A walk through variants of a minibinder against a Bacteroidota histidine kinase

Target, a histidine kinase from Bacteroidota (possibly a single domain of it): MTDLAMHMMDIAQNSIRAGARTIGIDIEERSGDCTLTLRVTDDGKGMSRETVEKLVDPFFTTRDTRRVGLGIPFLKMTCEQAGGGLQIISKEGEGTTIEATYRTDNIDCLPMGDVPGYLSLLLKANPEIAFRFMYRVDEEEFVLDTEELRELGIEWEAAGMLAVIKEYIRENMNAIDHIANG

Starting design, a minibinder of 72 residues: NANPNGLTPAQMRENSELFQATAFAILRFFKKHRTKKMLKEFFAELKRLVDNGGIEGLKRLYAEVERETRRQ

The two are predicted to dock like this:
């Protein structure tokens, strides 16, 4: 029962552990190329080339525990099974970008999953981190930028606001899906 | 032992639902009009009404936001 939202959460938690103060999350579908891309960019401590190579190695972190652990090697595997791939760009002291691409015309392409639910939990748990979420399908785009919300006086940590933000994200993603498929 | 807030569980749910509906309406207004000044004013009023417990004020704010959203 793996989906894109679960991978998104795993990558974002890696960014948090890396000390990121700014995390960008992009989900983009391009119909002309039949691609679905998940990109997570952070300004955390970054990784050396050697560390990146170990990160994608299934034997580095493996004890072969079935159905347990969503890691970078598993992310790479799901991308490749769907005809896509994984790219990691990282530099010590600067941060990390992880870009996962899936072919949408491949039967093994992962379903989206509960992106609004996972995003709302990330925002609740990390009020001091600046998040920018973008969902785009072709020419239709939705952006949620927590620094913009702060400037507008929105306190998503306040009682009841988490549910409002979650439903706001879901409604906008659904609206984009409806327009793109119409 | 009296309820310190003076509200039944059903009344508390109604207040929470109206708050959420009003907050959602303000976000829809912002998506359509992108008028930051009015958005800040709507959220400031929402916060004031939550702090003061004014359900009738919440209904009135909701209606005002809906009117402004429909404005051309």
């Amino acid at each position: 029962m793996t989906d894109l939202a679960m991978h998104m959460m795993d990558i974002a938690q890696n960014s948090i552990r890396a000390g990121a103060r700014t995390i960008g999350i992009d989900i983009e579908e391009r119909s002309g190329d039949c691609t679905l891309t998940l990109r997570v960019t952070d300004d955390g401590k970054g990784m050396s080339r050697e560390t990146v190579e170990k990160l994608v190695d299934p034997f580095f972190t493996t004890r072969d525990t079935r159905r347990v652990g969503l890691g970078i090697p598993f992310l790479k595997m799901t991308c490749e099974q769907a005809g896509g791939g994984l790219q990691i760009i990282s530099k010590e002291g600067e941060g990390t970008t992880i870009e996962a691409t899936y072919r949408t015309d491949n039967i093994d392409c992962l379903p989206m999953g509960d992106v609004p639910g996972y995003l709302s939990l990330l925002l609740k748990a990390n009020p001091e981190i600046a998040f920018r979420f973008m969902y785009r399908v072709d020419e239709e785009e939705f952006v949620l930028d927590t620094e913009e919300l702060r400037e507008l006086g929105i306190e998503w940590e306040a009682a009841g606001m988490l549910a409002v933000i979650k439903e706001y994200i879901r409604e906008n993603m659904n609206a984009i899906d409806h327009i793109a498929n119409g | 032992n009296a309820n310190p807030n003076g509200l039944t569980p059903a009344q508390m749910r109604e207040n929470s639902e109206l708050f959420q509906a009003t907050a959602f309406a303000i976000l829809r207004f912002f998506k359509k009009h992108r008028t930051k000044k009015m958005l800040k004013e709507f959220f400031a009023e929402l916060k004031r009404l939550v702090d003061n417990g004014g359900i009738e004020g919440l209904k009135r704010l909701y209606a005002e936001v809906e009117r402004e959203t429909r404005r051309q």

The site on the target was mostly helical. It offered nonpolar surface at Leu152, Ile154, Met161, Val164 and Tyr168, along with the acidic residues Glu148, Glu151, Glu167 and Glu171. Helix 1 of the starting binder lay mainly along the target stretch from Gly160 to Asn172, the loop after it reached Glu148, and helix 2 covered Glu151, Leu152 and Ile154. Nothing was tested in the laboratory: all structures and effects on binding were a model's predictions. Each step was made on the best design so far and compared with it.

1. L27E put an acidic side chain on binder helix 1, where Leu27 had rested against target Tyr168. The variant ranked worse than the starting design, and leucine stayed. No reliable pose emerged, so the contacts of Glu27 were unknown. A likely reason for the loss was that a carboxylate is costly to remove from water and makes a poor substitute for a hydrocarbon beside an aromatic ring.

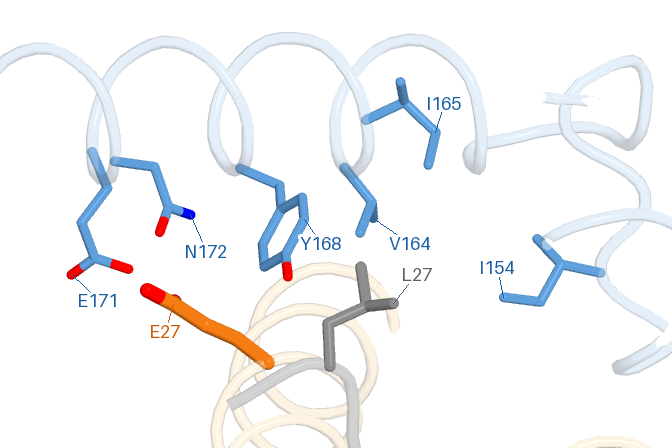
L27E laid onto the earlier design's pose, with the old side chain in gray, the new one in orange, and target residues including Ile154, Val164, Ile165 and Tyr168 in blue. Only one of the repeated predictions is pictured each time, with dashes for its possible hydrogen bonds; the text follows the consensus of the predictions, so the two can differ.

2. F24L exchanged an aromatic ring on helix 1 for a smaller, branched side chain. Binder Phe24 had touched target Glu167, Tyr168 and Glu171. The modelled interaction got much stronger, and this became the best design so far. Leu24 settled against target Val164 and Tyr168. Elsewhere, binder Arg28 gained a salt bridge to target Glu171, while binder Lys31 lost its hydrogen bond to target Asn172. Leucine probably fitted the nonpolar surface better than the ring had, and may have let the helix sit so that Arg28 could reach its partner.

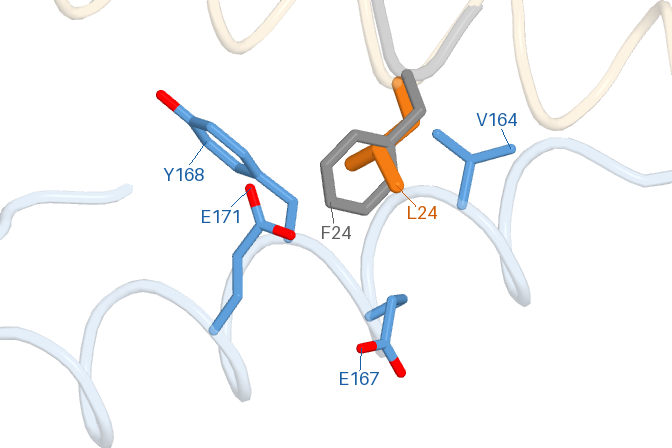
F24L shown with target Val164, Glu167, Tyr168 and Glu171.

3. R28K swapped one positive residue for another on helix 1, where Arg28 both lay against target Glu171 and formed a salt bridge with it. This design ranked worse, so arginine was retained. Lys28 preserved the salt bridge but not the packing. That suggested charge was only part of the job, and that arginine's longer side chain and flat guanidinium group supplied useful contact surface.

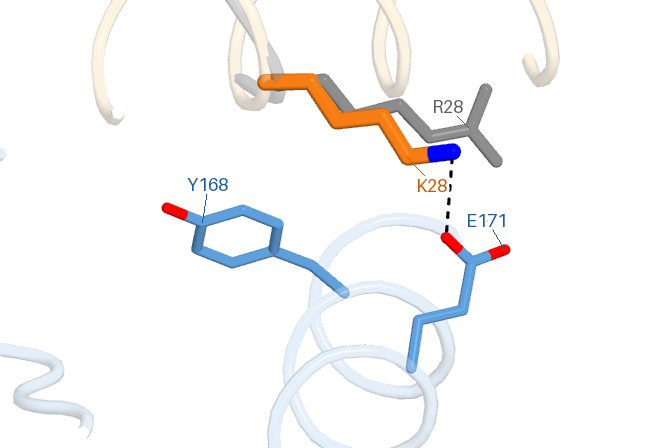
R28K beside target Tyr168 and Glu171.

4. R34F placed an aromatic residue in the binder loop between helices 1 and 2, where Arg34 had made a salt bridge to target Glu148. The modelled interaction got much weaker, and the mutation was dropped. The variant could not be placed on the target with confidence, leaving no new contacts to inspect. Phenylalanine cannot form a salt bridge, so the loss of the charge pair was a plausible cause.

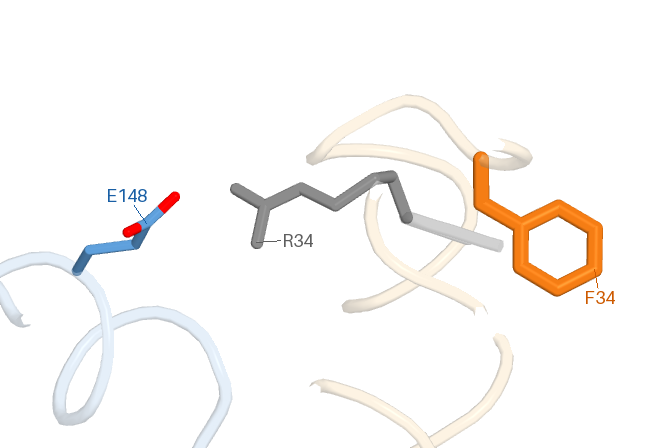
R34F with target Glu148.

5. F19L + Q20P + K31H changed three positions on helix 1 together. Binder Phe19 had covered target Gly160 and Met161, Gln20 had touched target Val164, and Lys31 had lain against target Asn172. The combination ranked far worse and was discarded. Leu19 held no lasting contact with the target and Pro20 only grazed Val164, although His31 met target Phe142 and Tyr168 and hydrogen-bonded to Asn172. Proline lacks the backbone NH that a helix relies on, which made it a natural suspect, but the lost contacts at position 19 could also have mattered. No mutation was isolated, so the value of the histidine's new contacts remained unknown too.

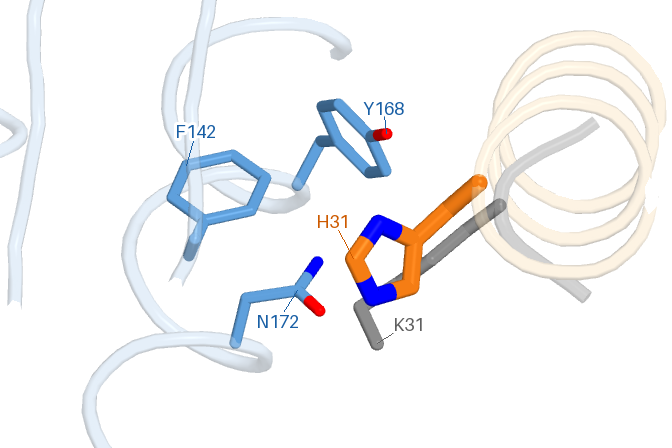
K31H, one of this step's mutations, with target Phe142, Tyr168 and Asn172.

6. L39A trimmed a side chain on helix 2 to a methyl group. Binder Leu39 had been in contact with target Leu152. The result ranked far better and became the best design so far. Ala39 still reached Leu152, binder Phe43 now touched that residue as well, and binder Lys36 gained a salt bridge to target Glu151. The leucine had probably been too bulky, holding helix 2 away from the surface. On that reading, a smaller residue helped by allowing its neighbours to engage.

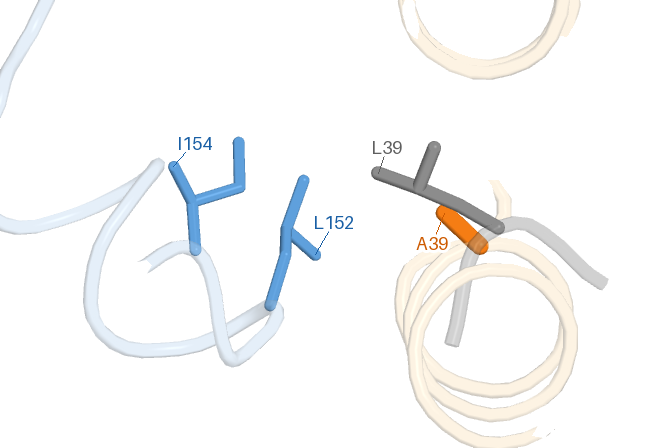
L39A near target Leu152 and Ile154.

7. K40R lengthened a positive side chain on helix 2, where Lys40 lay against target Leu152. The ranking hardly moved, and the mutation was not adopted at this step. Arg40 kept the Leu152 contact and added a hydrogen bond to the backbone of target Glu151, as lysine had done in the starting design. Such a bond replaces bonds to water, which may have left little net gain.

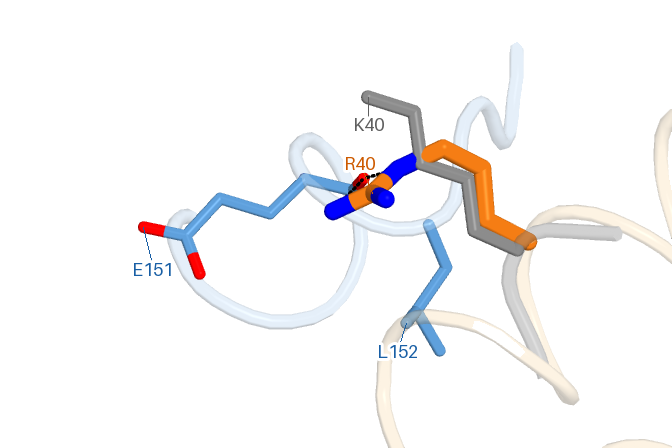
K40R with target Glu151 and Leu152.

8. T35D introduced a negative charge into the binder loop at Thr35, which had no persistent contact with the target. The modelled interaction stayed about as strong, and threonine remained. Asp35 did not engage the target either, and presumably lay far enough from its glutamates to escape much repulsion.

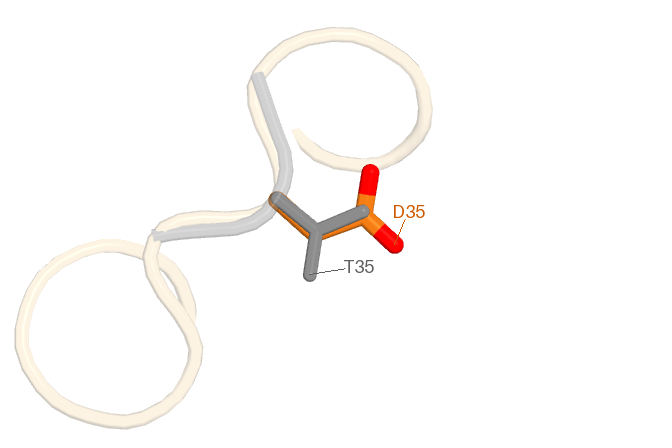
T35D, with no target residue near enough to be drawn.

9. N15K + K40R + G54D combined mutations in helix 1, helix 2 and a loop, respectively. Binder Asn15 and Gly54 had made no regular contact with the target, while Lys40 touched target Leu152. Together they ranked better, and all three were carried into the best design so far. Arg40 again lay on Leu152 and hydrogen-bonded to the backbone of target Glu151, whereas Lys15 and Asp54 found no steady partner there. Since K40R alone had made little difference to the same design, the gain seemed to require one or both of the other mutations, perhaps in concert with it. The contacts did not explain why.

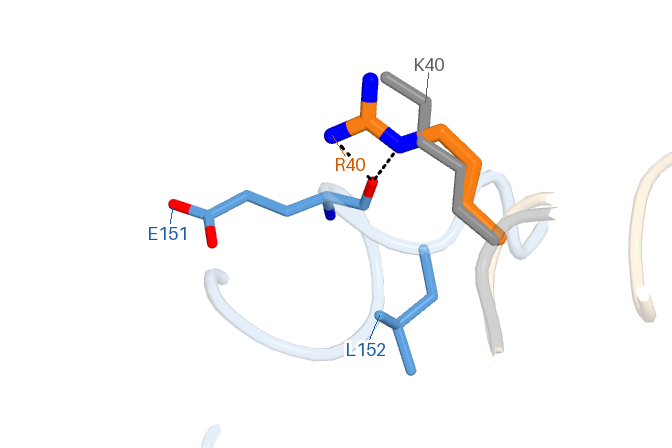
K40R as part of the combined mutation, next to target Glu151 and Leu152.

10. L27Y set a large aromatic side chain on helix 1 in place of Leu27, the binder residue resting on target Tyr168. The design ranked far worse, and leucine was kept. There was no trustworthy pose from which to read contacts. Tyrosine may have been too large for the space, or its hydroxyl too polar. Taken with L27E, the result suggested a preference for a nonpolar side chain of moderate size.

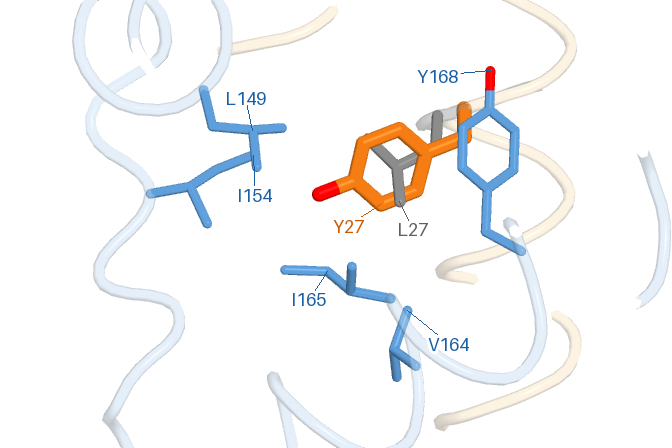
L27Y among target Leu149, Ile154, Val164, Ile165 and Tyr168.

11. F43M replaced a rigid ring on helix 2 with a flexible nonpolar chain. Binder Phe43 had leaned on target Leu152 and Ile154. With the modelled interaction essentially unchanged, the best design so far kept its phenylalanine. Met43 reached the same target residues, and binder Leu27 picked up a contact with Ile154. Hydrophobic coverage apparently sufficed here, with or without a ring.

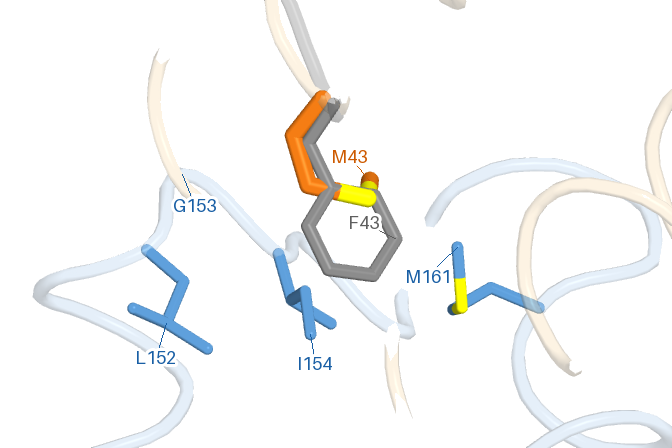
F43M with target Leu152, Gly153, Ile154 and Met161.

12. F19M made the same substitution on helix 1, where Phe19 lay over target Gly160 and Met161. It ranked about level with the best design so far and was not taken forward. Met19 held on to Gly160 but no longer touched Met161, which implied that this particular contact contributed little, or that methionine made up for it in some other way.

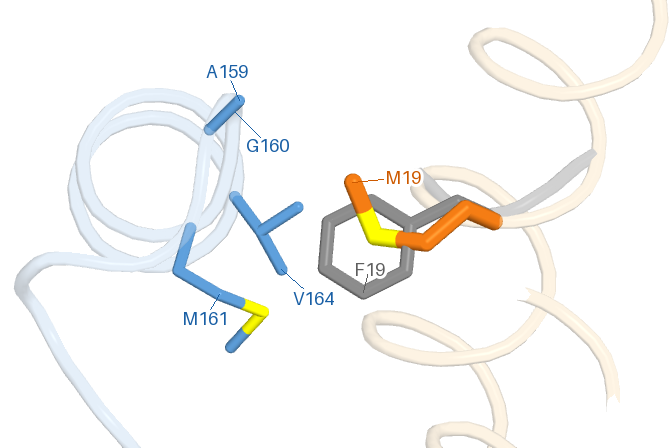
F19M alongside target Ala159, Gly160, Met161 and Val164.

13. T35D was tried again, now in the design carrying N15K + K40R + G54D, where loop residue Thr35 still had no stable contact with the target. Once more the ranking was much the same, and threonine stayed. Asp35 remained uninvolved in the interface, consistent with a position that mattered little to the modelled interaction in either background.

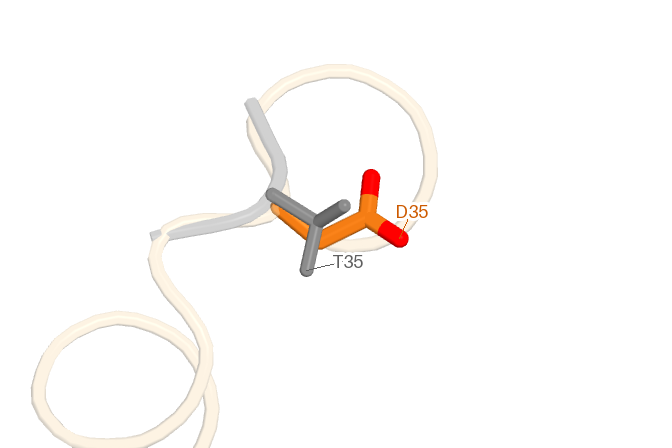
T35D in this design, with no target residue within drawing range.

14. K36W put a broad indole ring on helix 2. Binder Lys36 had formed a salt bridge with target Glu151 and touched Leu152. The modelled interaction got neither clearly stronger nor weaker, so lysine was retained. Trp36 spread over target Glu148, Glu151 and Leu152, but the salt bridge was gone. Binder Phe30 also lost contact with Glu148, and binder Ala39 with Leu152. The ring seemed to gain its surface at the expense of its neighbours, leaving a roughly even trade.

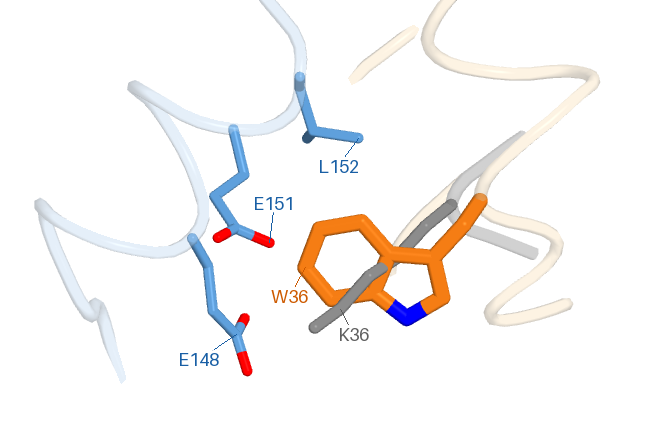
K36W with target Glu148, Glu151 and Leu152.

15. L24K brought a positive charge to helix 1 at Leu24, which by then touched target Val164, Tyr168 and Glu171. The variant ranked worse and was set aside. Lys24 lay against Tyr168 and Glu171 and made a salt bridge to the latter, but it left Val164. In addition, binder Ala23 lost target Met161, and binder Lys31 lost target Tyr168. The new charge pair apparently could not repay the lost packing. Of the three residues tried here, only leucine reached Val164, a possible reason why it was preferred to both phenylalanine and lysine.

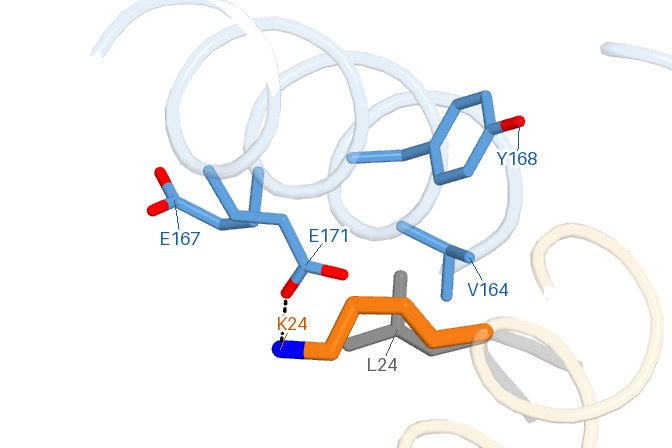
L24K beside target Val164, Glu167, Tyr168 and Glu171.

16. A23F greatly enlarged a side chain on helix 1, where Ala23 sat against target Met161 and Val164. The modelled interaction got weaker, and alanine stayed. Phe23 kept those contacts and extended to target Ile154 and Ile165, while binder Phe43 left target Leu152 and picked up Gly153 and Met161. The added ring probably crowded the interface and displaced Phe43 from a better position, so a wider set of contacts did not amount to a better fit.

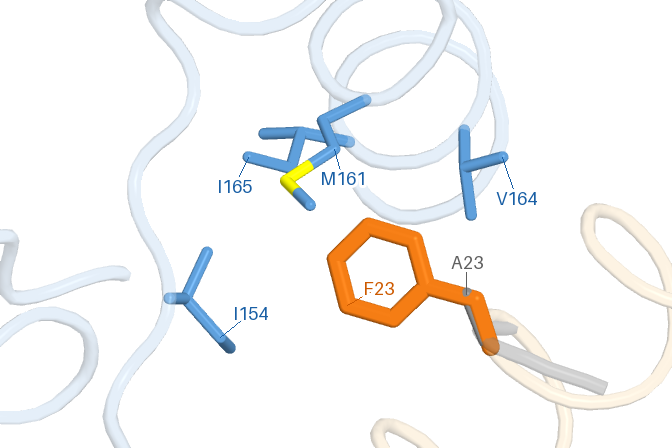
A23F among target Ile154, Met161, Val164 and Ile165.

The best design overall came from step 9 and carried N15K + F24L + L39A + K40R + G54D. It ranked far better than the start, and its interface was predicted with confidence.

Its sequence: NANPNGLTPAQMREKSELFQATALAILRFFKKHRTKKMAREFFAELKRLVDNGDIEGLKRLYAEVERETRRQ

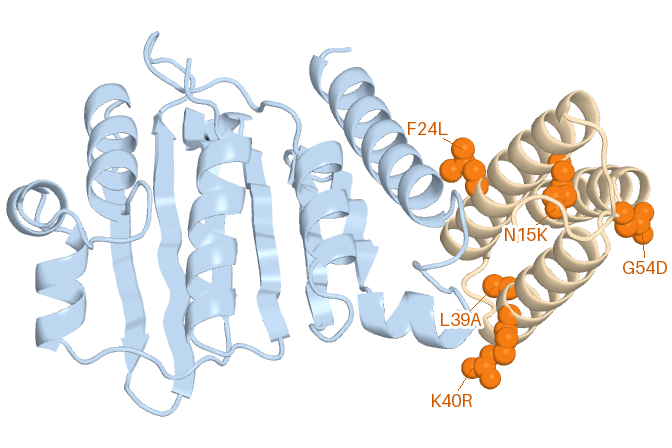
The whole final complex, with the target in pale blue, the binder in pale orange, and the side chains that differ from the start as orange spheres.

Against this target, the predictions favored a nonpolar centre built from side chains of modest size. On binder helix 1, that meant Ala23 against target Met161 and Val164, Leu24 against Val164 and Tyr168, and Leu27 against Tyr168. On helix 2, it meant a small Ala39 against target Leu152. Both large gains came from making a hydrophobic residue smaller. Binder positions 19 and 43 accepted either phenylalanine or methionine, while Phe30, which touched target Glu148 and Leu152, was never varied.

Around that centre, the predictions favored positive binder residues facing the target's glutamates, particularly Arg28 at Glu171 and Arg34 at Glu148. Binder Lys36 paired with target Glu151, though tryptophan served about as well, and lysine and arginine were comparable at position 40 when exchanged alone. The changes to avoid, by these predictions, were extra bulk at binder positions 23, 24, 27 and 39, lysine at 24, glutamate at 27, and the loss of arginine at 28 or 34. Proline within helix 1 was also suspect, although it was tried only alongside other mutations.